Student: The target is a bacterial DUF2958 domain-containing protein, or possibly one domain of it: MQLITEEVLKILLANGLKSACDPDHDPYPVIKLFTPDANATWLISEAHPGEPDILFGLCDLGLGFPELGSVRLSEIEAIRGAIGLPVERDIHFKAERPISEYARLALVTRSITV

The starting minibinder is: NPGMSVREQIYELQRLKSLLYSGDEAAAREAYARIRAMAESPDPLVSKGALYAQILYLESRGEGPEEIVRLYERLLQ

Predicted complex (target, then binder):
């Protein structure tokens, strides 16, 4: 099963295209990814329109400082945690606020708490 | 740049962070100076990211333990 389906990728690309045209665009995260056997979590809101392997979102590596930024889908797909499990999609995740608001909340809590 | 949105500043910060580890010492030195200036941003998404980037870089080089403490004090305020 693909970590990011074509349906999800279309939404991520639409967000990325709008962000390229509007620097104040602040979409809701579309998906949450996590390491079941490590401490990483990602909220992903966009894919780069010119290179869809490049995603944008909030990255929490479990080190106490979640950050907004770009990350490669191919790098996420290659991650294996402590007992060799791949990254998983949280199918129950429902975004309730724009990505920047999650980032600001995470500055206070030092983690992605959703 | 006073015309840059917070989002554009986040992208710029990530570009500068990549330069720190590029292997080009002149580029890394200039990137570090720019990141240090970005730590003065009024927006904590930018300023705290810039503080953390400085900390991680200095730690990776084994340099500036007193500066690392000062940077952590600012980051945790």
């Amino acid at each position: 099963m693909q970590l990011i389906t074509e349906e999800v990728l279309k939404i991520l690309l639409a967000n990325g295209l709008k962000s390229a045209c509007d620097p104040d665009h602040d979409p809701y995260p579309v998906i949450k990814l996590f390491t079941p056997d490590a401490n990483a979590t990602w909220l992903i809101s966009e894919a780069h329109p010119g290179e869809p392997d490049i995603l944008f979102g909030l990255c929490d590596l479990g080190l106490g400082f979640p950050e907004l930024g770009s990350v490669r889908l191919s790098e996420i797909e290659a991650i294996r945690g402590a007992i060799g499990l791949p990254v998983e999609r949280d199918i129950h995740f429902k975004a309730e606020r724009p990505i920047s608001e999650y980032a600001r909340l995470a500055l206070v809590t030092r983690s992605i708490t959703v | 740049n006073p015309g840059m949105s917070v989002r554009e500043q986040i992208y710029e910060l990530q570009r500068l962070k990549s330069l720190l580890y590029s292997g080009d010492e002149a580029a890394a030195r200039e990137a570090y100076a720019r990141i240090r200036a970005m730590a003065e941003s009024p927006d904590p998404l930018v300023s705290k990211g810039a503080l953390y980037a400085q900390i991680l870089y200095l730690e990776s080089r084994g340099e500036g333990p007193e500066e690392i403490v000062r940077l952590y004090e600012r980051l945790l305020q």

Every structure and outcome here reflects a model's prediction of the interface, not a laboratory measurement.

The first variant changes binder glycine 49 to lysine and leucine 76 to tyrosine. Gly49 grazes target Phe65 and Glu67, and Leu76 grazes target Arg110. How does predicted recognition change?

Tutor: It worsens sharply, and the model cannot place the binder reliably. Lysine may not fit where glycine sits, but neither mutation is tested alone. The starting design remains the parent sequence.

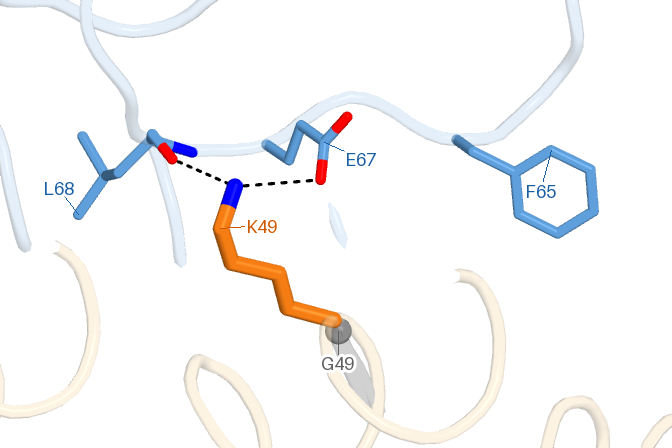
Binder glycine 49 to lysine near target Phe65, Glu67 and Leu68, with the old side chain gray, the new one orange and target residues blue. Here and below, any dashes link polar atoms that lie close in one sampled model; the discussion ignores those that don't recur across predictions.

Student: Next are arginine 7 to methionine and leucine 16 to tyrosine, in the binder's first helix. Arg7 forms a salt bridge with target Glu46 and rests on target Phe56, while Leu16 has no lasting contact. I wonder what this does to recognition.

Tutor: Predicted recognition improves. Met7 lies against target Asp26 and Phe56, and binder Ser5 gains a hydrogen bond to target Asp24. Tyr16 makes no lasting contact, so methionine's flexible, nonpolar chain is the likelier cause. Both mutations enter the parent sequence.

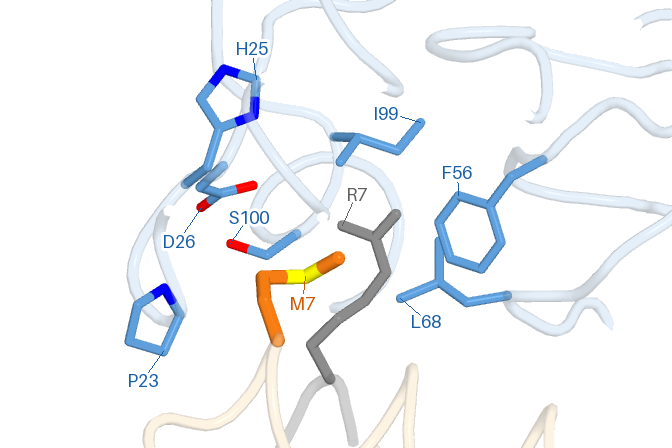
Arginine 7 to methionine, with target Asp26, Phe56, Ile99 and Ser100.

Student: Binder Ile10 touches target Phe56 and Leu68. Binder Gln14 touches target Phe56 and Gly69 and hydrogen-bonds to the backbone of Leu68 and Ser70. True or false: isoleucine 10 to tyrosine with glutamine 14 to threonine weakens predicted binding.

Tutor: True, and greatly. Tyr10 keeps only target Leu68, and Thr14 loses the hydrogen bonds. Threonine may be poorly shaped to reach that strand, though tyrosine's bulk could also matter.

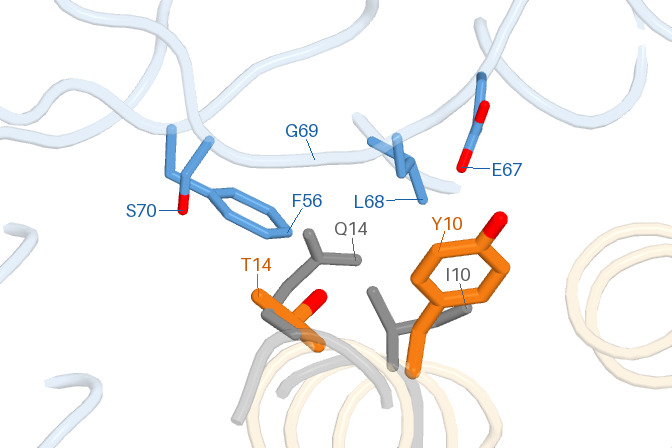
Isoleucine 10 to tyrosine and glutamine 14 to threonine, with target Phe56, Leu68, Gly69 and Ser70.

Student: Binder Tyr11 hydrogen-bonds to target Ser19 and Glu46 and leans on target Phe56. Does tyrosine 11 to arginine give better predicted affinity than the parent sequence has?

Tutor: Yes. Arg11 keeps the bond to target Ser19, forms a salt bridge with Glu46 and hydrogen-bonds to the backbone of Pro23 and His25. Its long, positive side chain seems suited to joining the acid and the neighbouring loop. This becomes the parent sequence.

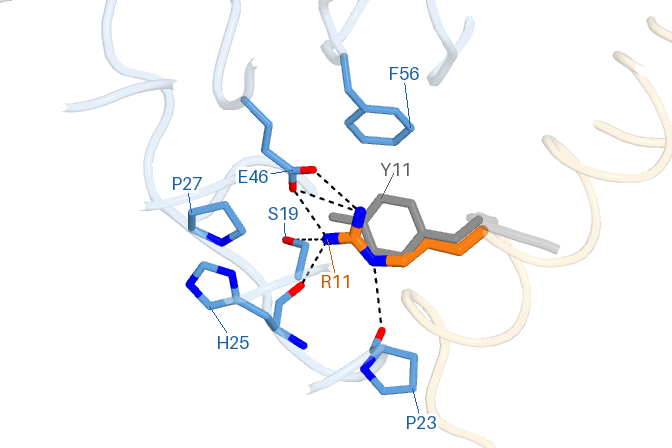
Tyrosine 11 to arginine, with target Ser19, Pro23, His25 and Glu46.

Student: Binder Val6 brushes target Ser100 and Arg104, and binder Pro44 rests on target Leu107. How do valine 6 to lysine and proline 44 to glutamate alter recognition?

Tutor: It is predicted to worsen. Glu44 still touches target Leu107, but Lys6 puts a positive charge beside target Arg104, and binder Met7 loses target Ile99 and Ser100. Repulsion is plausible, although losing the proline may contribute.

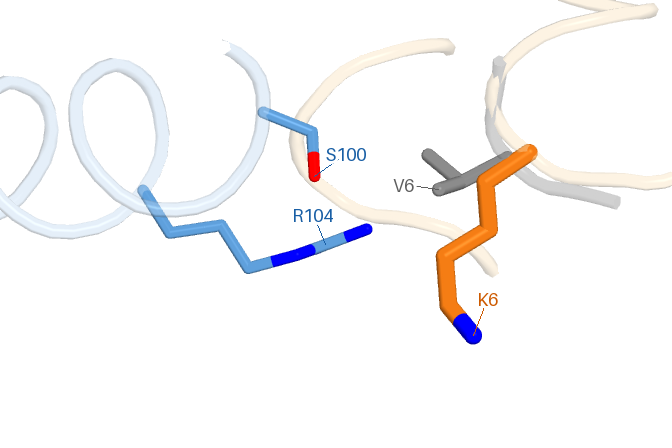
Valine 6 to lysine, with target Ser100 and Arg104.

Student: I wonder about glutamine 14 to histidine with lysine 48 to histidine. Binder Gln14 now lies along target Gly69 and Ser70, bonding to the latter's backbone, and binder Lys48 touches target Leu107.

Tutor: Predicted recognition looks essentially the same. Both histidines touch the same target residues as before, and His14 hydrogen-bonds to Ser70, so they seem adequate substitutes. The parent sequence stays.

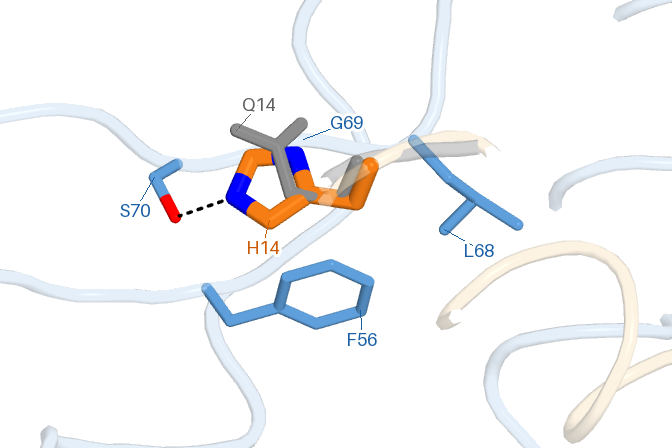
Glutamine 14 to histidine, with target Gly69 and Ser70.

Student: Binder Leu56 hardly reaches target Glu67, and binder Leu75 sits against target Phe65. True or false: leucine 56 to arginine with leucine 75 to proline is predicted to bind less tightly.

Tutor: True. Arg56 gains a salt bridge with target Glu67, but Pro75 loses Phe65. Proline may also disturb the binder's fourth helix, so it could be masking a useful charge pair.

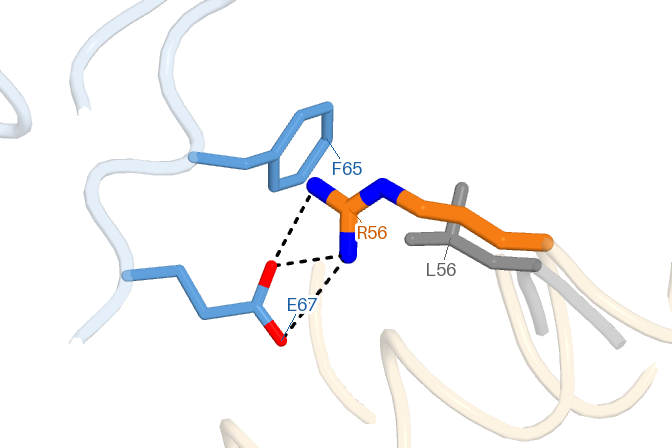
Leucine 56 to arginine, with target Phe65 and Glu67.

Student: Binder Lys17 forms a salt bridge with target Glu67 and hydrogen-bonds to the backbone of target Leu68. Does lysine 17 to tyrosine, together with leucine 56 to histidine beside that same glutamate, improve affinity?

Tutor: No, predicted affinity is poorer. His56 hydrogen-bonds to target Glu67, but Tyr17 holds nothing steadily, and binder Gln14 loses target Ser70. A hydrogen bond probably cannot replace the lysine's interactions.

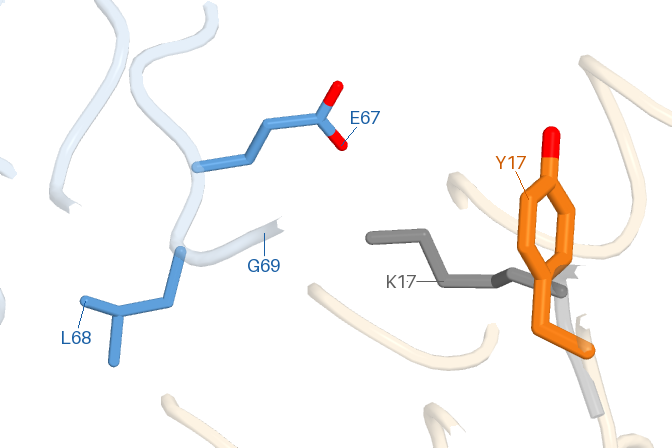
Lysine 17 to tyrosine, with target Glu67, Leu68 and Gly69.

Student: Binder Tyr52 rests on target Phe65, while binder Tyr57 has no lasting contact. How do tyrosine 52 to arginine and tyrosine 57 to phenylalanine alter recognition?

Tutor: Predicted recognition is about unchanged. Arg52 keeps target Phe65 and adds a salt bridge with Glu67, while Phe57 stays uninvolved. Binder Lys17 loses its backbone bond to target Leu68, perhaps offsetting the gain. Neither mutation is kept.

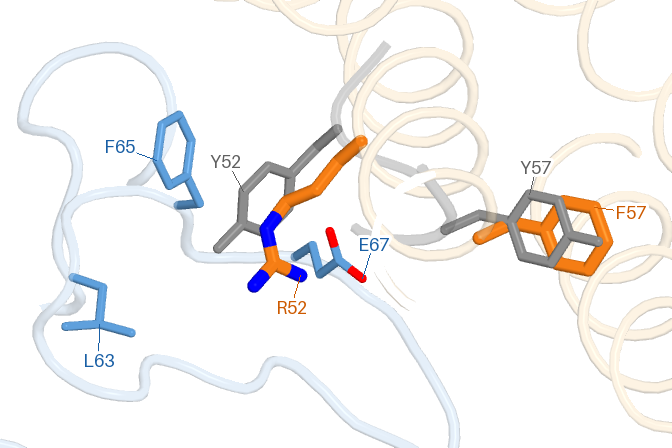
Tyrosine 52 to arginine and tyrosine 57 to phenylalanine, with target Leu63, Phe65 and Glu67.

Student: Asp43, in a binder loop, forms a salt bridge with target Arg104. I wonder what aspartate 43 to phenylalanine does.

Tutor: Predicted recognition suffers. Phe43 finds no steady partner, and binder Met7 loses target Ile99. As this is the only mutation, the charge pair appears to matter.

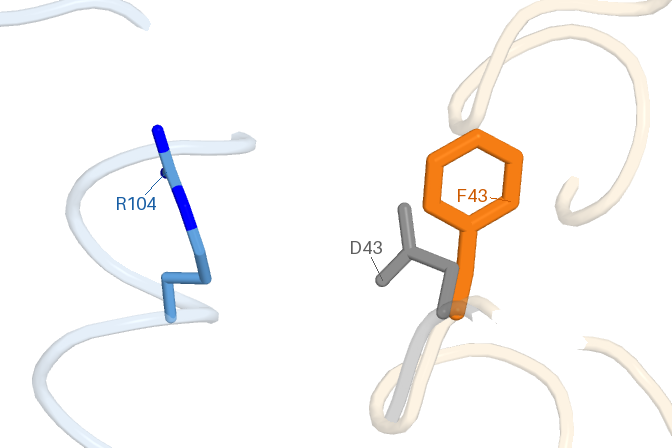
Aspartate 43 to phenylalanine, with target Arg104.

Student: Another variant changes that salt-bridging aspartate 43 to tyrosine, and tyrosine 72 to tryptophan. Binder Tyr72 touches target Phe65. True or false: predicted binding is weaker.

Tutor: True, much weaker. Tyr43 loses target Arg104, while Trp72 still touches target Phe65. The missing salt bridge probably explains part of it, but the contacts don't show why the drop is so large.

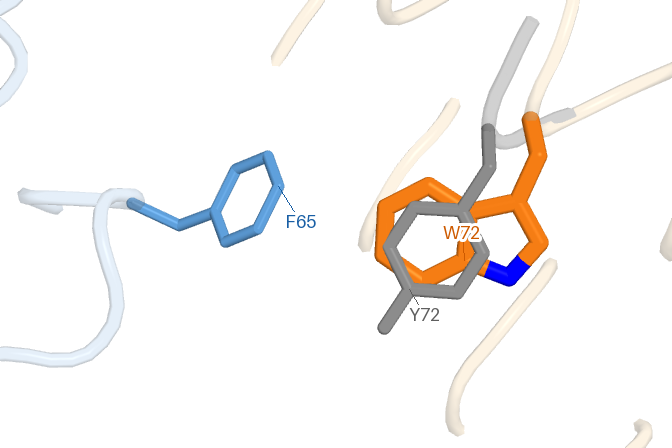
Tyrosine 72 to tryptophan, with target Phe65.

Student: Does lysine 17 to phenylalanine alone, replacing the binder's link to target Glu67 and the Leu68 backbone, give better affinity?

Tutor: No, predicted affinity is far poorer, and no dependable binding arrangement emerges. Like tyrosine, phenylalanine lacks the positive charge that this site seems to need.

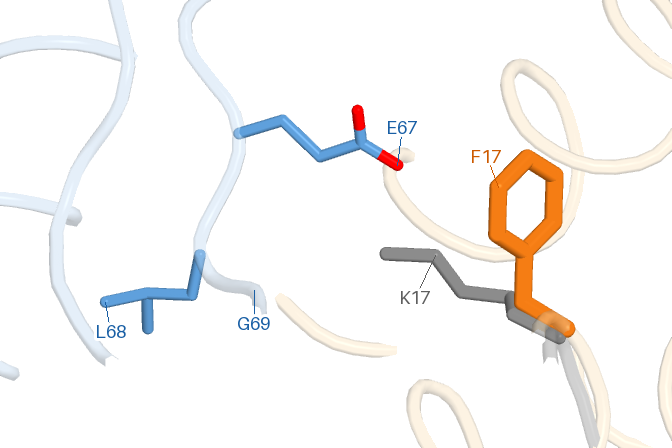
Lysine 17 to phenylalanine, overlaid on the parent sequence's pose, with target Glu67, Leu68 and Gly69.

Student: How do glutamine 14 to aspartate and leucine 56 to lysine alter recognition? Binder Gln14 contacts target Gly69 and Ser70, and binder Leu56 just brushes target Glu67.

Tutor: Predicted recognition improves. Asp14 hydrogen-bonds to both the backbone and side chain of target Ser70, and Lys56 forms a salt bridge with target Glu67. Either could be responsible. The earlier Arg56 made that bridge too, but came with a proline. Both mutations join the parent sequence.

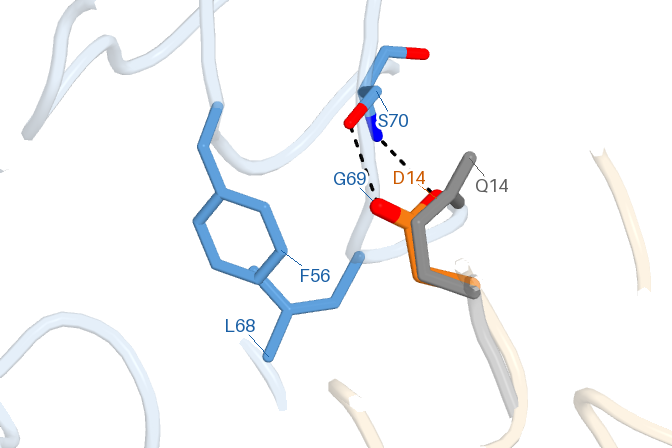
Glutamine 14 to aspartate, with target Leu68, Gly69 and Ser70.

Student: Binder Leu45 nestles against target Ala103, Arg104 and Leu107, and binder Tyr52 against target Phe65. I wonder about leucine 45 to glutamine with tyrosine 52 to glutamate.

Tutor: Predicted recognition suffers badly. Gln45 keeps only target Ala103, Glu52 brings a negative charge near target Glu67, and binder Asp43 loses its salt bridge. Both repulsion and lost hydrophobic contact probably contribute.

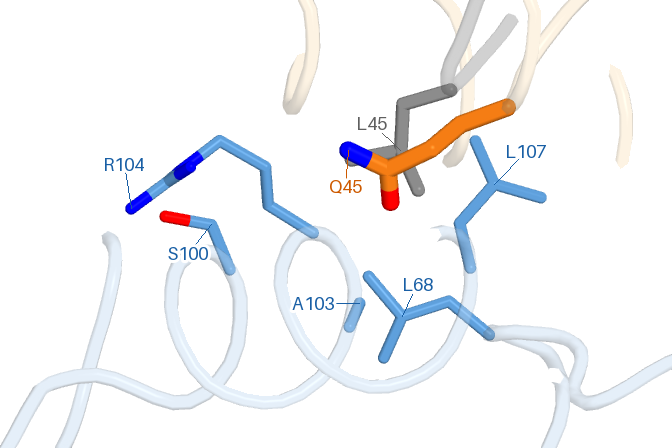
Leucine 45 to glutamine, with target Ala103, Arg104 and Leu107.

Student: Binder Met7 now touches target Asp24, Asp26, Phe56, Ile99 and Ser100, while binder Asp14 bonds to target Ser70. True or false: methionine 7 to valine with aspartate 14 to valine weakens predicted binding.

Tutor: True. Val7 reaches only the target's aspartates, and Val14 touches target Phe56 and Gly69 without hydrogen bonding. Valine seems too short at one position and too nonpolar at the other, though their effects cannot be separated.

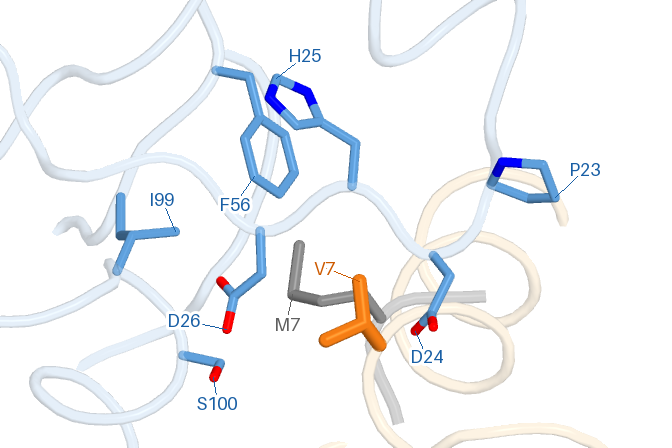
Methionine 7 to valine, with target Asp24, Asp26, Phe56 and Ile99.

Student: Binder Ile10 rests on target Leu68. Does isoleucine 10 to aspartate improve affinity?

Tutor: No, predicted affinity is far poorer. The binder settles in a different pose, with Asp10 making no lasting contact. Burying a charge against leucine is probably too costly.

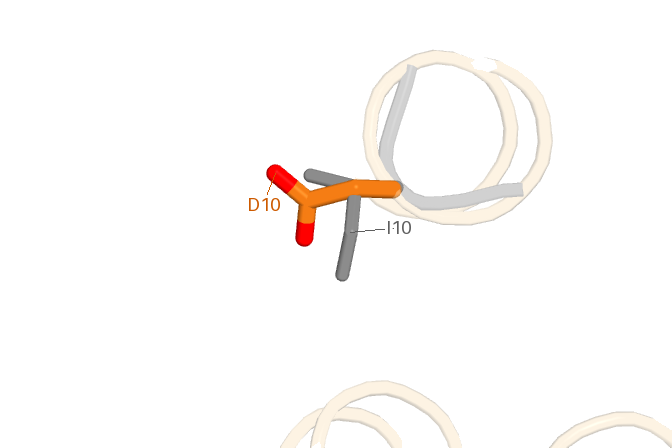
Isoleucine 10 to aspartate, with the old binder overlaid on the new pose and no target residue near enough to draw.

Student: How do methionine 7 to aspartate and leucine 75 to asparagine alter recognition? Binder Met7 stretches from target Asp24 and Asp26 to Phe56 and Ile99, and binder Leu75 touches target Phe65.

Tutor: Predicted recognition worsens greatly, with no trustworthy placement of the binder. Asp7 would face the target's aspartates, and Asn75 would remove a nonpolar contact, so either could be at fault.

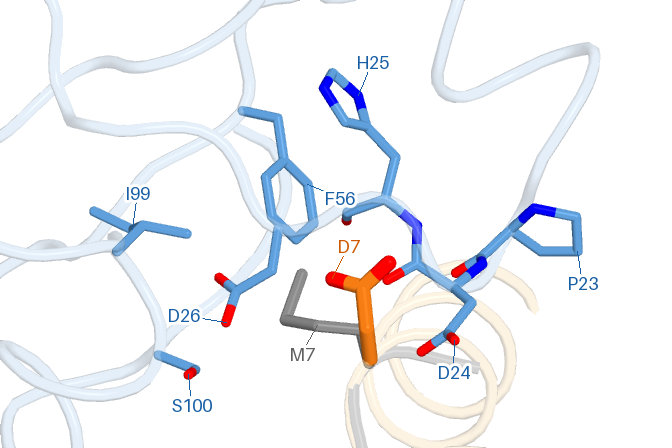
Methionine 7 to aspartate, overlaid on the parent sequence's pose, with target Asp24, Asp26, Phe56 and Ile99.

Student: Which design comes out best?

Tutor: The one carrying Met7, Arg11, Asp14, Tyr16 and Lys56, whose modelled interface is confident and whose predicted binding is far better than the starting design's: NPGMSVMEQIRELDRYKSLLYSGDEAAAREAYARIRAMAESPDPLVSKGALYAQIKYLESRGEGPEEIVRLYERLLQ

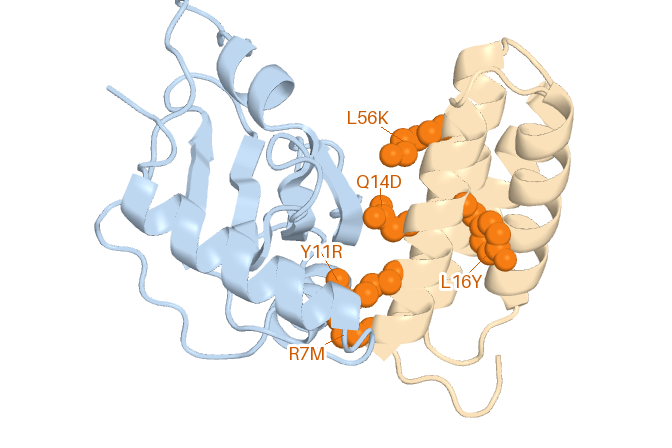
The final complex, with the target pale blue, the binder pale orange and side chains that differ from the start as orange spheres.

Student: What does this target want from a binder?

Tutor: The predictions favor hydrophobic contacts flanked by matched charges. On the nonpolar side, they favor a long, flexible binder residue at 7 reaching target Phe56 and Ile99, Ile10 on target Leu68, and Leu45 against the target helix bearing Leu107. Binder Tyr52, Tyr72 and Leu75 gather around target Phe65, although arginine is tolerated at 52.

On the polar side, they favor binder Arg11 at target Glu46 and the Pro23 loop, binder Lys17 at target Glu67, and binder Asp43 at target Arg104, each supported by a single-mutation variant. A hydrogen-bonding residue at binder 14 facing target Ser70 and a lysine at binder 56 also look useful, though they are only tested alongside other mutations.

They disfavor aromatic rings in place of the salt bridges at binder 17 and 43, and aspartate at 10. With less certainty, they also argue against like charges near target Glu67 or Arg104, bulk at binder 49, and proline or a polar residue at binder 75.